The surface that the binder covered on its target, a DNA repair protein from Flavobacteriaceae, consisted mostly of loops, with contributions from neighbouring strands and helices. It combined hydrophobic side chains with polar and charged ones. The binder was a 65-residue miniprotein.

Target sequence: MTETISEIELKYSPTTTKQDRPKIINSQSAYKVLLDNWDKDTIELYEEFKVLLLNRANEVLGIYTVSKGGLHATMVDLKLLFAVILKSASSNVILVHNHPSGNLKPSQADKQLYNKIKKVADYLDVTILDNMIISKEDYCSFVDGGY

Starting binder sequence: MIKIKGKTVQLMRKTEDGSSENIATLTLDKKGKIGLYMSASKGLTDEEQKKYAEELYEVAKKELQ

Modelled complex:
């Protein structure tokens, strides 16, 4: 029997054309894209942590759900997050999670997670443009709020 | 104050407690295409935003290429 091992490929398969990619210029434009691509039936039901994946021109490459279903923001797997960022060839990202209650005040855990992610991003030359908390009606931007 | 970090150029502003906060971030791709992300809430006029965007771009041209 011949011993075989897995071959791993790195591949990015976009579903949008470059002509139609949304461009992000601030928290308001980011919120519009995020809300348009968030399940309206679940945004008030449970937390999800997502990453908005951008190129260096801040054009949207995609969105990925890192954590889903749990009511614990601490369930963010940093290995998975950065694997997705690097595999998508994105250089700029926006971090986002929803608060089903609509309370947009950042928790201490939210701030600690953001700082931890920023440290890893610095080593990998990934630019974190913002960290956002959203609800169906409004949002909080860490850049806007000076967090 | 303009800060360079890796492939980014950031505009920083001092807070009341003496720390700094990021109010704008600029990146360039290899073709020179610009990504500019600017705070929506800092009370900047259109003229101020344009001025800062130009300053960030000139620093990025000099330091990131």
């Amino acid at each position: 029997m011949t011993e075989t091992i897995s071959e791993i490929e790195l591949k990015y398969s976009p579903t949008t054309t470059k002509q139609d990619r949304p461009k992000i210029i601030n928290s308001q434009s980011a919120y519009k894209v995020l809300l348009d691509n968030w399940d309206k039936d679940t945004i008030e039901l449970y937390e999800e942590f997502k990453v908005l994946l951008l190129n260096r021109a801040n054009e949207v490459l995609g969105i990925y759900t890192v954590s889903k279903g749990g009511l614990h923001a601490t369930m963010v797997d940093l290995k998975l997050l950065f694997a997705v960022i690097l595999k998508s060839a994105s250089s700029n990202v926006i971090l986002v999670h929803n608060h089903p209650s609509g309370n947009l005040k950042p928790s201490q855990a939210d701030k600690q997670l953001y700082n931890k992610i920023k440290k890893v991003a610095d080593y990998l030359d990934v630019t974190i443009l913002d960290n956002m908390i959203i609800s169906k009606e409004d949002y909080c931007s860490f850049v806007d709020g000076g967090y | 104050m303009i800060k360079i970090k890796g492939k980014t150029v950031q505009l920083m502003r001092k807070t009341e407690d003496g720390s700094s906060e990021n109010i704008a971030t600029l990146t360039l791709d290899k073709k020179g295409k610009i990504g500019l992300y600017m705070s929506a809430s800092k009370g900047l006029t259109d003229e101020e935003q344009k001025k800062y965007a130009e300053e960030l771009y000139e620093v990025a041209k000099k330091e990131l290429q």

All structures and effects described here were model predictions, and none was tested experimentally. Each mutant carried changes to the binder and was compared with the parent sequence, meaning the best design at that point.

The first mutant combined G6R, K7W, K33R and K42H. Binder Gly6 had no stable contact, Lys7 lay against target Arg56, Lys33 met target Ala57 and formed a salt bridge with Glu59, and Lys42 hydrogen-bonded to the backbone of target Asp144. Together the changes weakened predicted affinity. Binder Trp7 and Arg33 retained the Arg56 and Glu59 contacts, but the Ala57 packing and several Asp144 contacts disappeared, which may explain the decline.

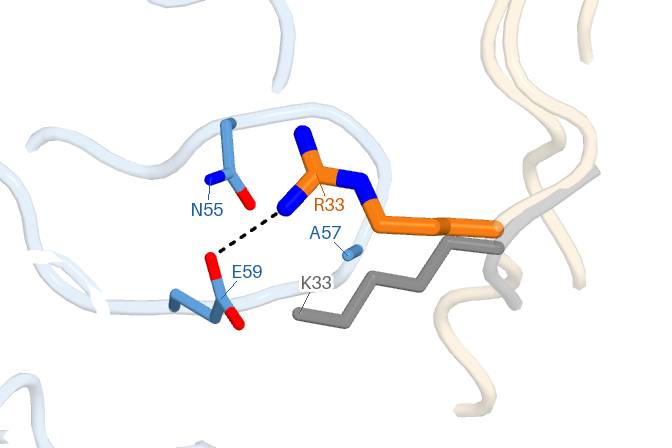
K33R beside target Asn55, Ala57 and Glu59, with the old side chain gray, the new one orange and target residues blue. Dashes in these pictures mark polar contacts in a single prediction; the text goes by what most predictions agree on, which may be fewer bonds.

S41K replaced a loop serine that rested on target Asp144 and hydrogen-bonded to its backbone. Set against the parent sequence, the mutant was indistinguishable in predicted binding and was not kept. Lysine preserved the packing without the hydrogen bond, suggesting that this bond mattered little.

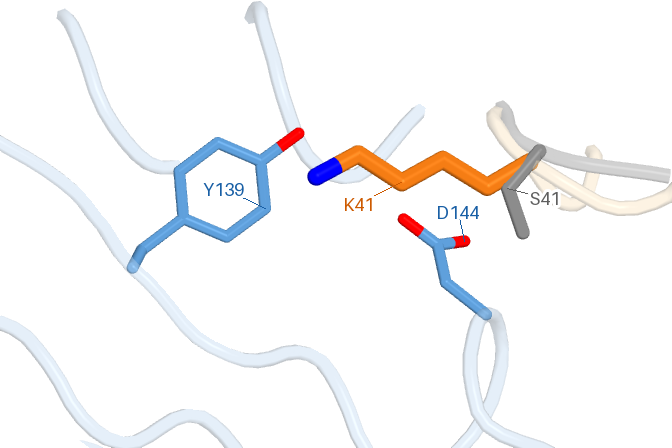
S41K with target Tyr139 and Asp144.

K7G, I34L, Y37F and A40Q were made together. Binder Lys7 touched target Arg56, the Ile34 backbone bonded to target Lys23, and Ala40 met target Asn26 and Asp144. Binder Tyr37, in the fourth strand, nestled among target Ile24, Ile25, Asn26, Ile94, Leu129 and Val143, hydrogen-bonding to Asp130 and the Ser27 backbone. The model suggested much lower affinity than before. Phenylalanine, lacking the hydroxyl, lost both bonds, and glycine lost the Arg56 contact. These losses plausibly outweighed the glutamine's new hydrogen bonds to target Ser27, Gln28 and Tyr139.

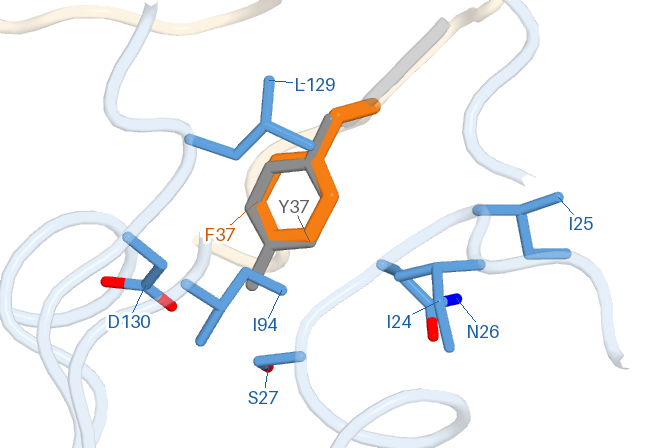
Y37F among target Ile24, Ile25, Ser27, Ile94, Leu129 and Asp130.

Another mutant carried N22Q, K33R, G35S and A40L. Binder Asn22 grazed target Val143, Gly35 shared a backbone hydrogen bond with target Arg56, and Lys33 and Ala40 made the contacts described above. In short, predicted binding was far worse. No reliable bound arrangement emerged. A side chain in place of glycine might have crowded the closely paired backbones, but that change was not isolated.

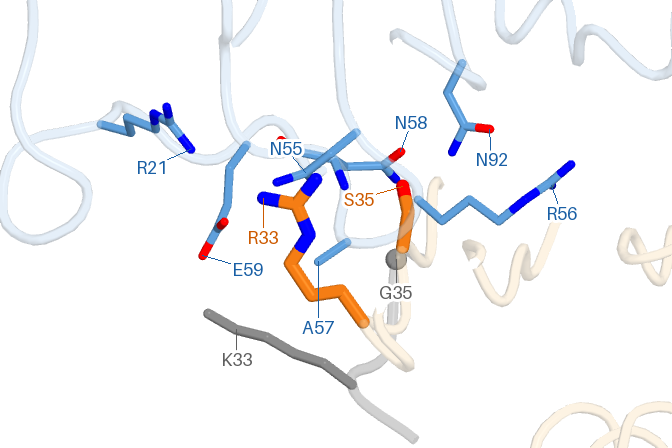
G35S and K33R overlaid on the parent pose, near target Arg56, Ala57, Asn58 and Glu59.

T27R, I34L, G35S and K42D altered binder Thr27, a third-strand residue hydrogen-bonded to target Asn92 and the Arg56 backbone, along with residues bonded to target Lys23, Arg56 and Asp144. Computed affinity showed a steep decline from the parent sequence. The binder could not be placed with confidence. The recurrence of G35S was consistent with crowding, although the bulky arginine was an equally plausible cause.

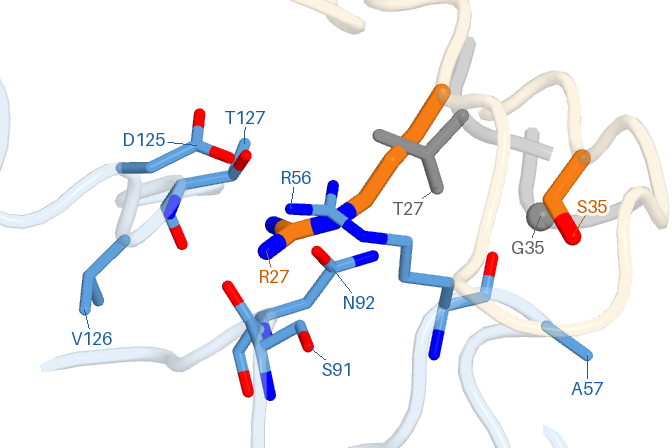
T27R and G35S overlaid on the parent pose, near target Arg56, Ala57, Asn92 and Thr127.

L28I, D29E, K33Q and M38P came next. Binder Leu28 and Asp29 brushed target Arg56, Lys33 paired with target Glu59, and Met38 bonded backbone to backbone with target Ile25. In the model, this mutant seemed to bind far less strongly than the parent sequence. Its position on the target was uncertain. Proline lacks an amide hydrogen and glutamine cannot form a salt bridge, so either could have contributed.

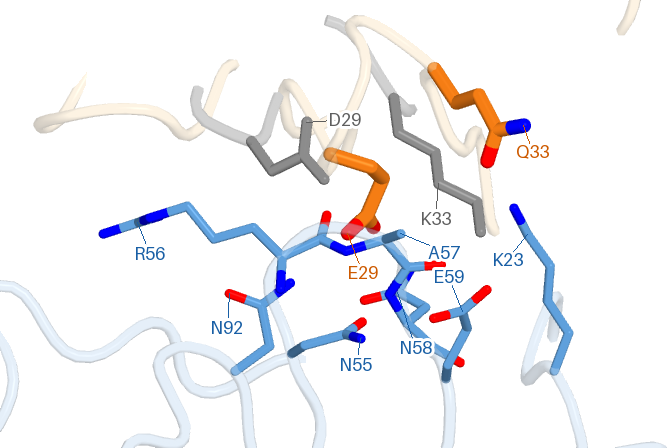
K33Q and D29E overlaid on the parent pose, near target Lys23, Arg56, Ala57 and Glu59.

E21D, T27P, L28F and K42R were combined. Binder Glu21 and Leu28 lightly touched target Gly146 and Arg56, respectively, while Thr27 and Lys42 supplied the hydrogen bonds already described. The set greatly weakened predicted affinity. No dependable complex was obtained. Proline may have distorted the third strand while removing the threonine hydroxyl, though its share of the loss was unknown.

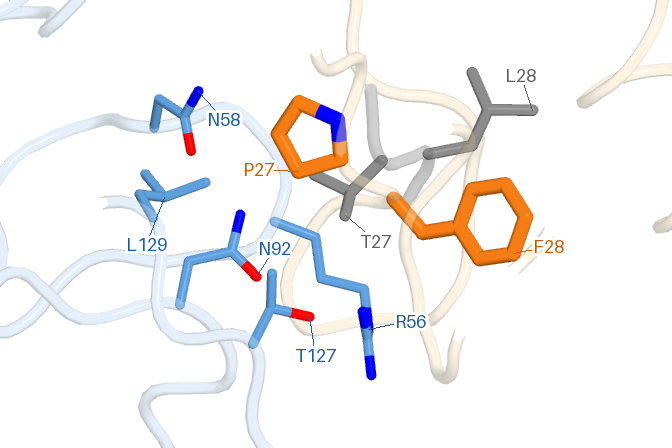
T27P and L28F overlaid on the parent pose, near target Arg56, Asn92, Thr127 and Leu129.

K7I alone replaced the loop lysine lying against target Arg56. Compared with the parent sequence, its modelled binding was markedly inferior. Isoleucine scarcely reached Arg56, and the salt bridges from binder Lys5 to target Asp122 and from binder Lys33 to target Glu59 both vanished. The shorter, branched side chain may have shifted how the binder sat.

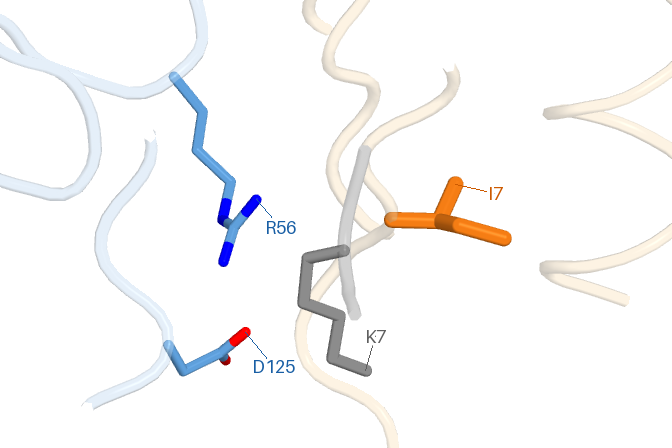
K7I with target Arg56 and Asp125.

K33L replaced the fourth-strand lysine that contacted target Ala57 and Glu59. The model put affinity far lower than before. Leucine made no lasting contact, and hydrogen bonds to target Lys23 and Asp144 were lost elsewhere, despite new ones to Asp122 and Asn58. Lysine's combination of packing and charge pairing probably helped anchor this strand.

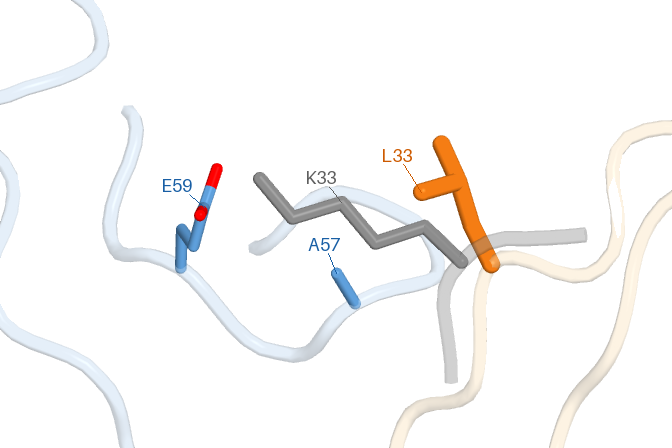
K33L with target Ala57 and Glu59.

K5I, T8S, K33M and Y37L changed the binder lysines paired with target Asp122 and Glu59, a threonine skimming target Arg56 and Thr127, and the tyrosine bonded to target Ser27 and Asp130. Put briefly, much worse binding was predicted. The model found no convincing placement. Removing both salt bridges along with the aromatic ring offered a likely explanation, but the contributions could not be separated.

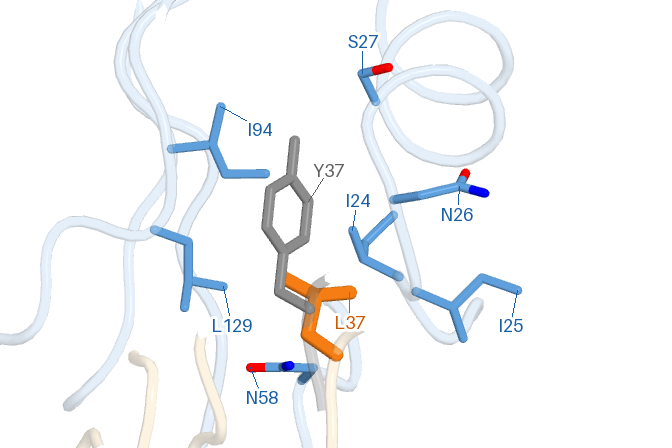
Y37L overlaid on the parent pose, among target Ile24, Ile25, Ile94 and Leu129.

I34P altered a fourth-strand residue whose backbone hydrogen-bonded to target Lys23. Computed affinity showed an improvement, and this mutant became the parent sequence. Proline kept the bond, and the only new feature was binder Lys33 approaching the like-charged target Lys23, so the contacts did not explain the gain. Proline may have stiffened the backbone in a shape suited to binding.

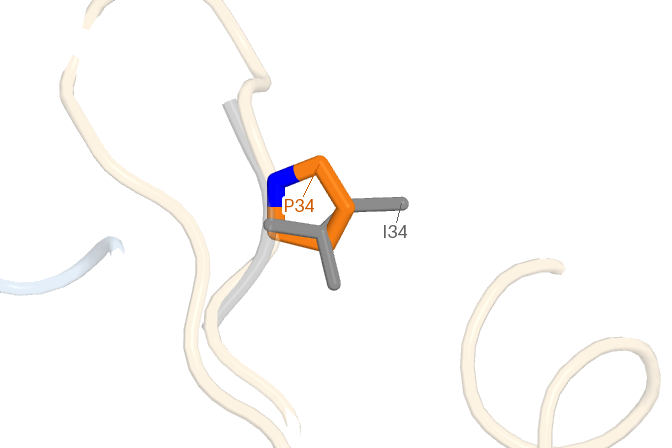
I34P, with no target residue near enough to be drawn.

Y37R replaced the tyrosine lodged among target Ile24, Ile25, Ile94 and Leu129. The mutant appeared in the model to bind much less strongly than the parent sequence. No trustworthy pose remained. Although arginine could in principle pair with target Asp130, its charge and flexibility probably suited these largely hydrophobic surroundings poorly.

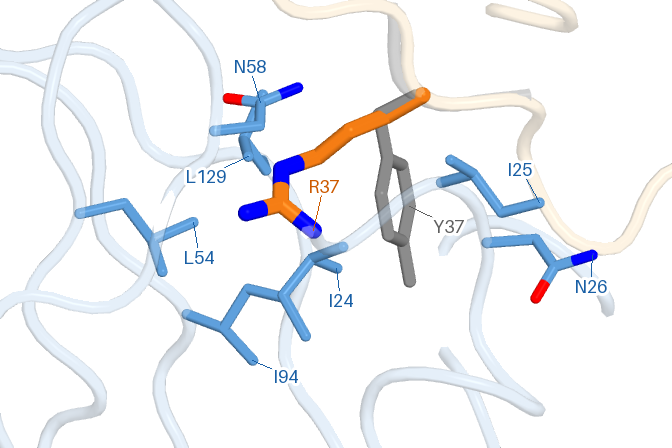
Y37R overlaid on the parent pose, among target Ile24, Ile25, Leu54, Ile94 and Leu129.

L28E changed a third-strand leucine that only grazed target Arg56. It sharply weakened predicted affinity. The binder no longer had a well-defined placement, which so marginal a contact could hardly explain. The leucine may instead have supported the binder's own fold, where a charge would be costly.

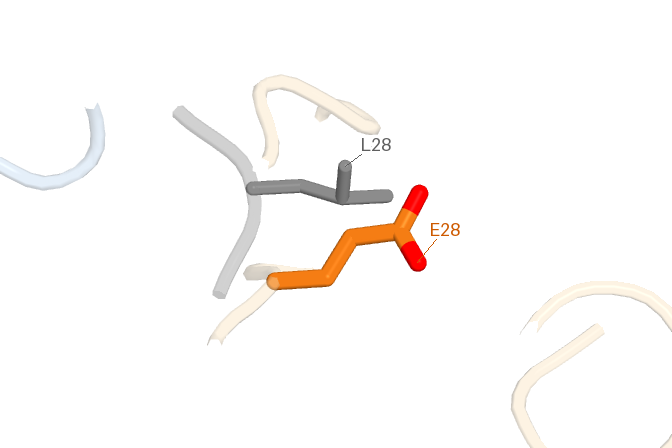
L28E, with no target residue within drawing distance.

S41Y replaced the loop serine that touched and hydrogen-bonded to target Asp144. Against the parent sequence, predicted binding was inferior. Tyrosine made only faint contact with Asp144, and neighbouring binder Lys42 lost its hold on that residue. Since flexible lysine had been tolerated here, the rigid ring seemed a likelier cause than the missing serine hydrogen bond.

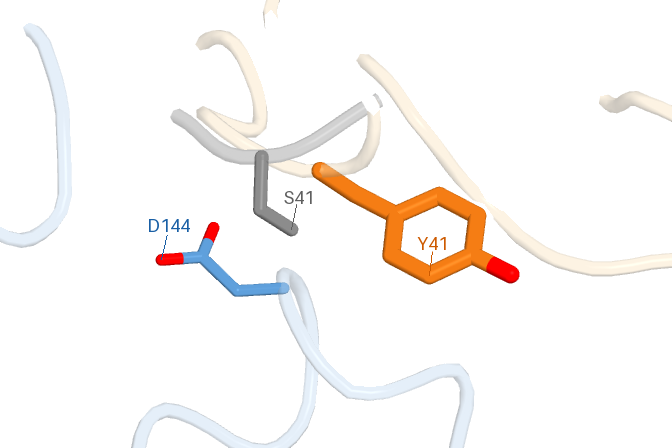
S41Y with target Asp144.

I4V, E21R, T25I and G43D were introduced together. Binder Ile4 and Gly43 had no persistent target contacts, while in the third strand Glu21 brushed target Gly146 and Thr25 rested on target Leu129. The model indicated higher affinity than before, and all four changes joined I34P in the parent sequence. The new isoleucine spanned target Thr127 and Leu129, and the arginine settled against Gly146. Binder Lys33 no longer sat close to target Lys23, although two hydrogen bonds to the target Asp144 backbone were lost. Broader packing and reduced repulsion may have helped, but no single change could be credited.

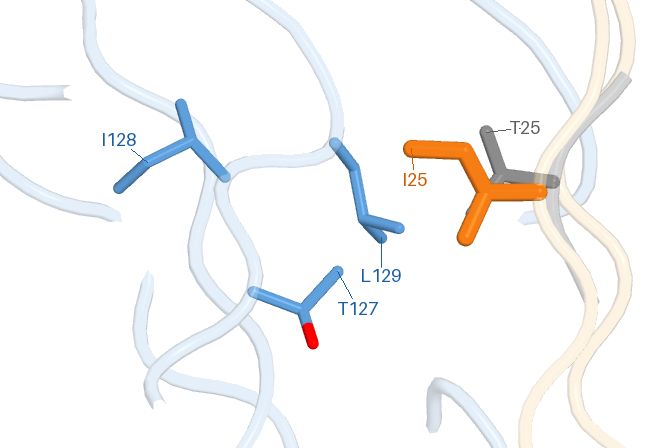
T25I with target Thr127, Ile128 and Leu129.

T27S removed a methyl group from the threonine bonded to target Asn92 and the Arg56 backbone. Computed affinity showed no real departure from the parent sequence, which was retained. Serine made both hydrogen bonds, suggesting that the hydroxyl was the useful part. Binder Lys31 also came near the like-charged target Lys18, without evident cost.

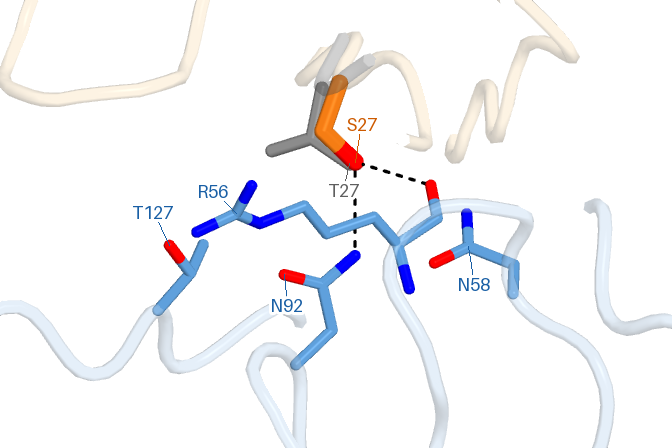
T27S with target Arg56, Asn58, Asn92 and Thr127.

K31N changed a loop lysine that had no regular partner on the target. The modelled mutant seemed to bind about as strongly as the parent sequence and was not carried forward. Asparagine likewise made no stable contact, consistent with a position outside the interface.

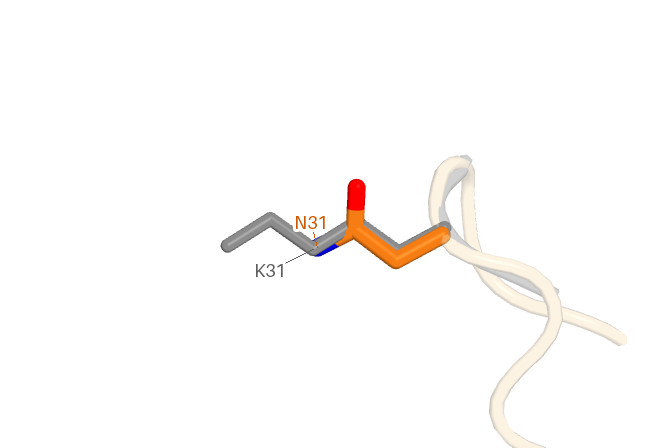
K31N, with no target residue close enough to show.

K5R, K7I, L36N and S41N formed another mutant. Binder Lys5 paired with target Asp122, Lys7 lay against target Arg56, Leu36 skimmed target Ile24, Ile25 and Asn58, and Ser41 rested on target Asp144. The combination severely weakened predicted affinity. Binder Asn36 gained a backbone hydrogen bond to target Asn58, and Asn41 bonded to target Asp144, but the Asp122 salt bridge, the Lys23 bond and some Thr127 packing were lost. K7I had been very damaging alone and might have sufficed, although the other changes could have contributed.

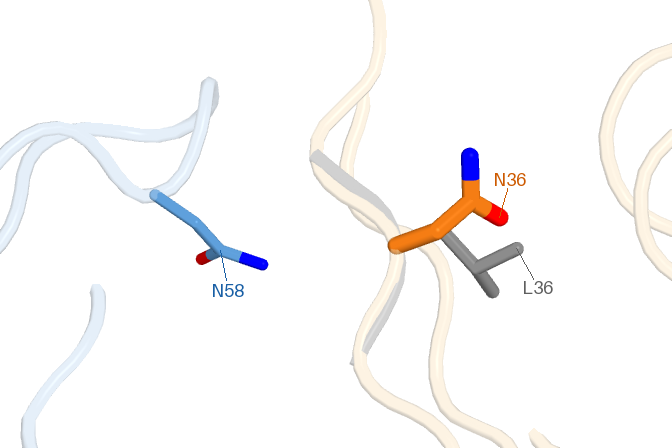
L36N with target Asn58.

The best design overall carried I4V, E21R, T25I, I34P and G43D. It was predicted to bind better than the starting design, and its interface was modelled with confidence.

Final binder sequence: MIKVKGKTVQLMRKTEDGSSRNIAILTLDKKGKPGLYMSASKDLTDEEQKKYAEELYEVAKKELQ

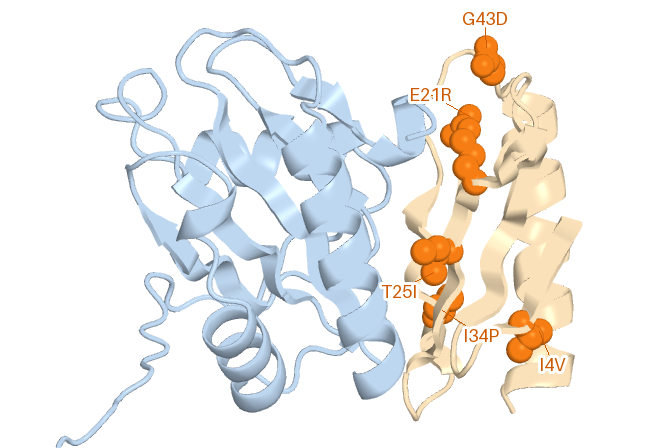
The final complex, with the target pale blue, the binder pale orange and side chains that differ from the start as orange spheres.

Taken together, the predictions favored an interface built on the binder's fourth strand. Backbone hydrogen bonds ran from binder positions 34, 35 and 38 to target Lys23, Arg56 and Ile25, respectively, with proline preferred over isoleucine at 34. Binder Tyr37 supplied both a ring for the hydrophobic patch and a hydroxyl for target Ser27 and Asp130, and every mutant lacking it fared far worse. Lysine was favored at binder position 7, against target Arg56, and at 33, against target Ala57 and Glu59. The case for binder Lys5, opposite target Asp122, was less direct.

On the binder's third strand, the predictions favored a small hydroxyl-bearing residue at 27 and leucine at 28, while isoleucine at 25 and arginine at 21 added packing as part of a beneficial group. Binder positions 31 and 41 tolerated some variation. The model argued against isoleucine at 7, glutamate at 28, leucine at 33, arginine at 37 and tyrosine at 41. On the weaker evidence of combined changes, it also favored keeping glycine at 35 and avoiding proline at 27 and 38.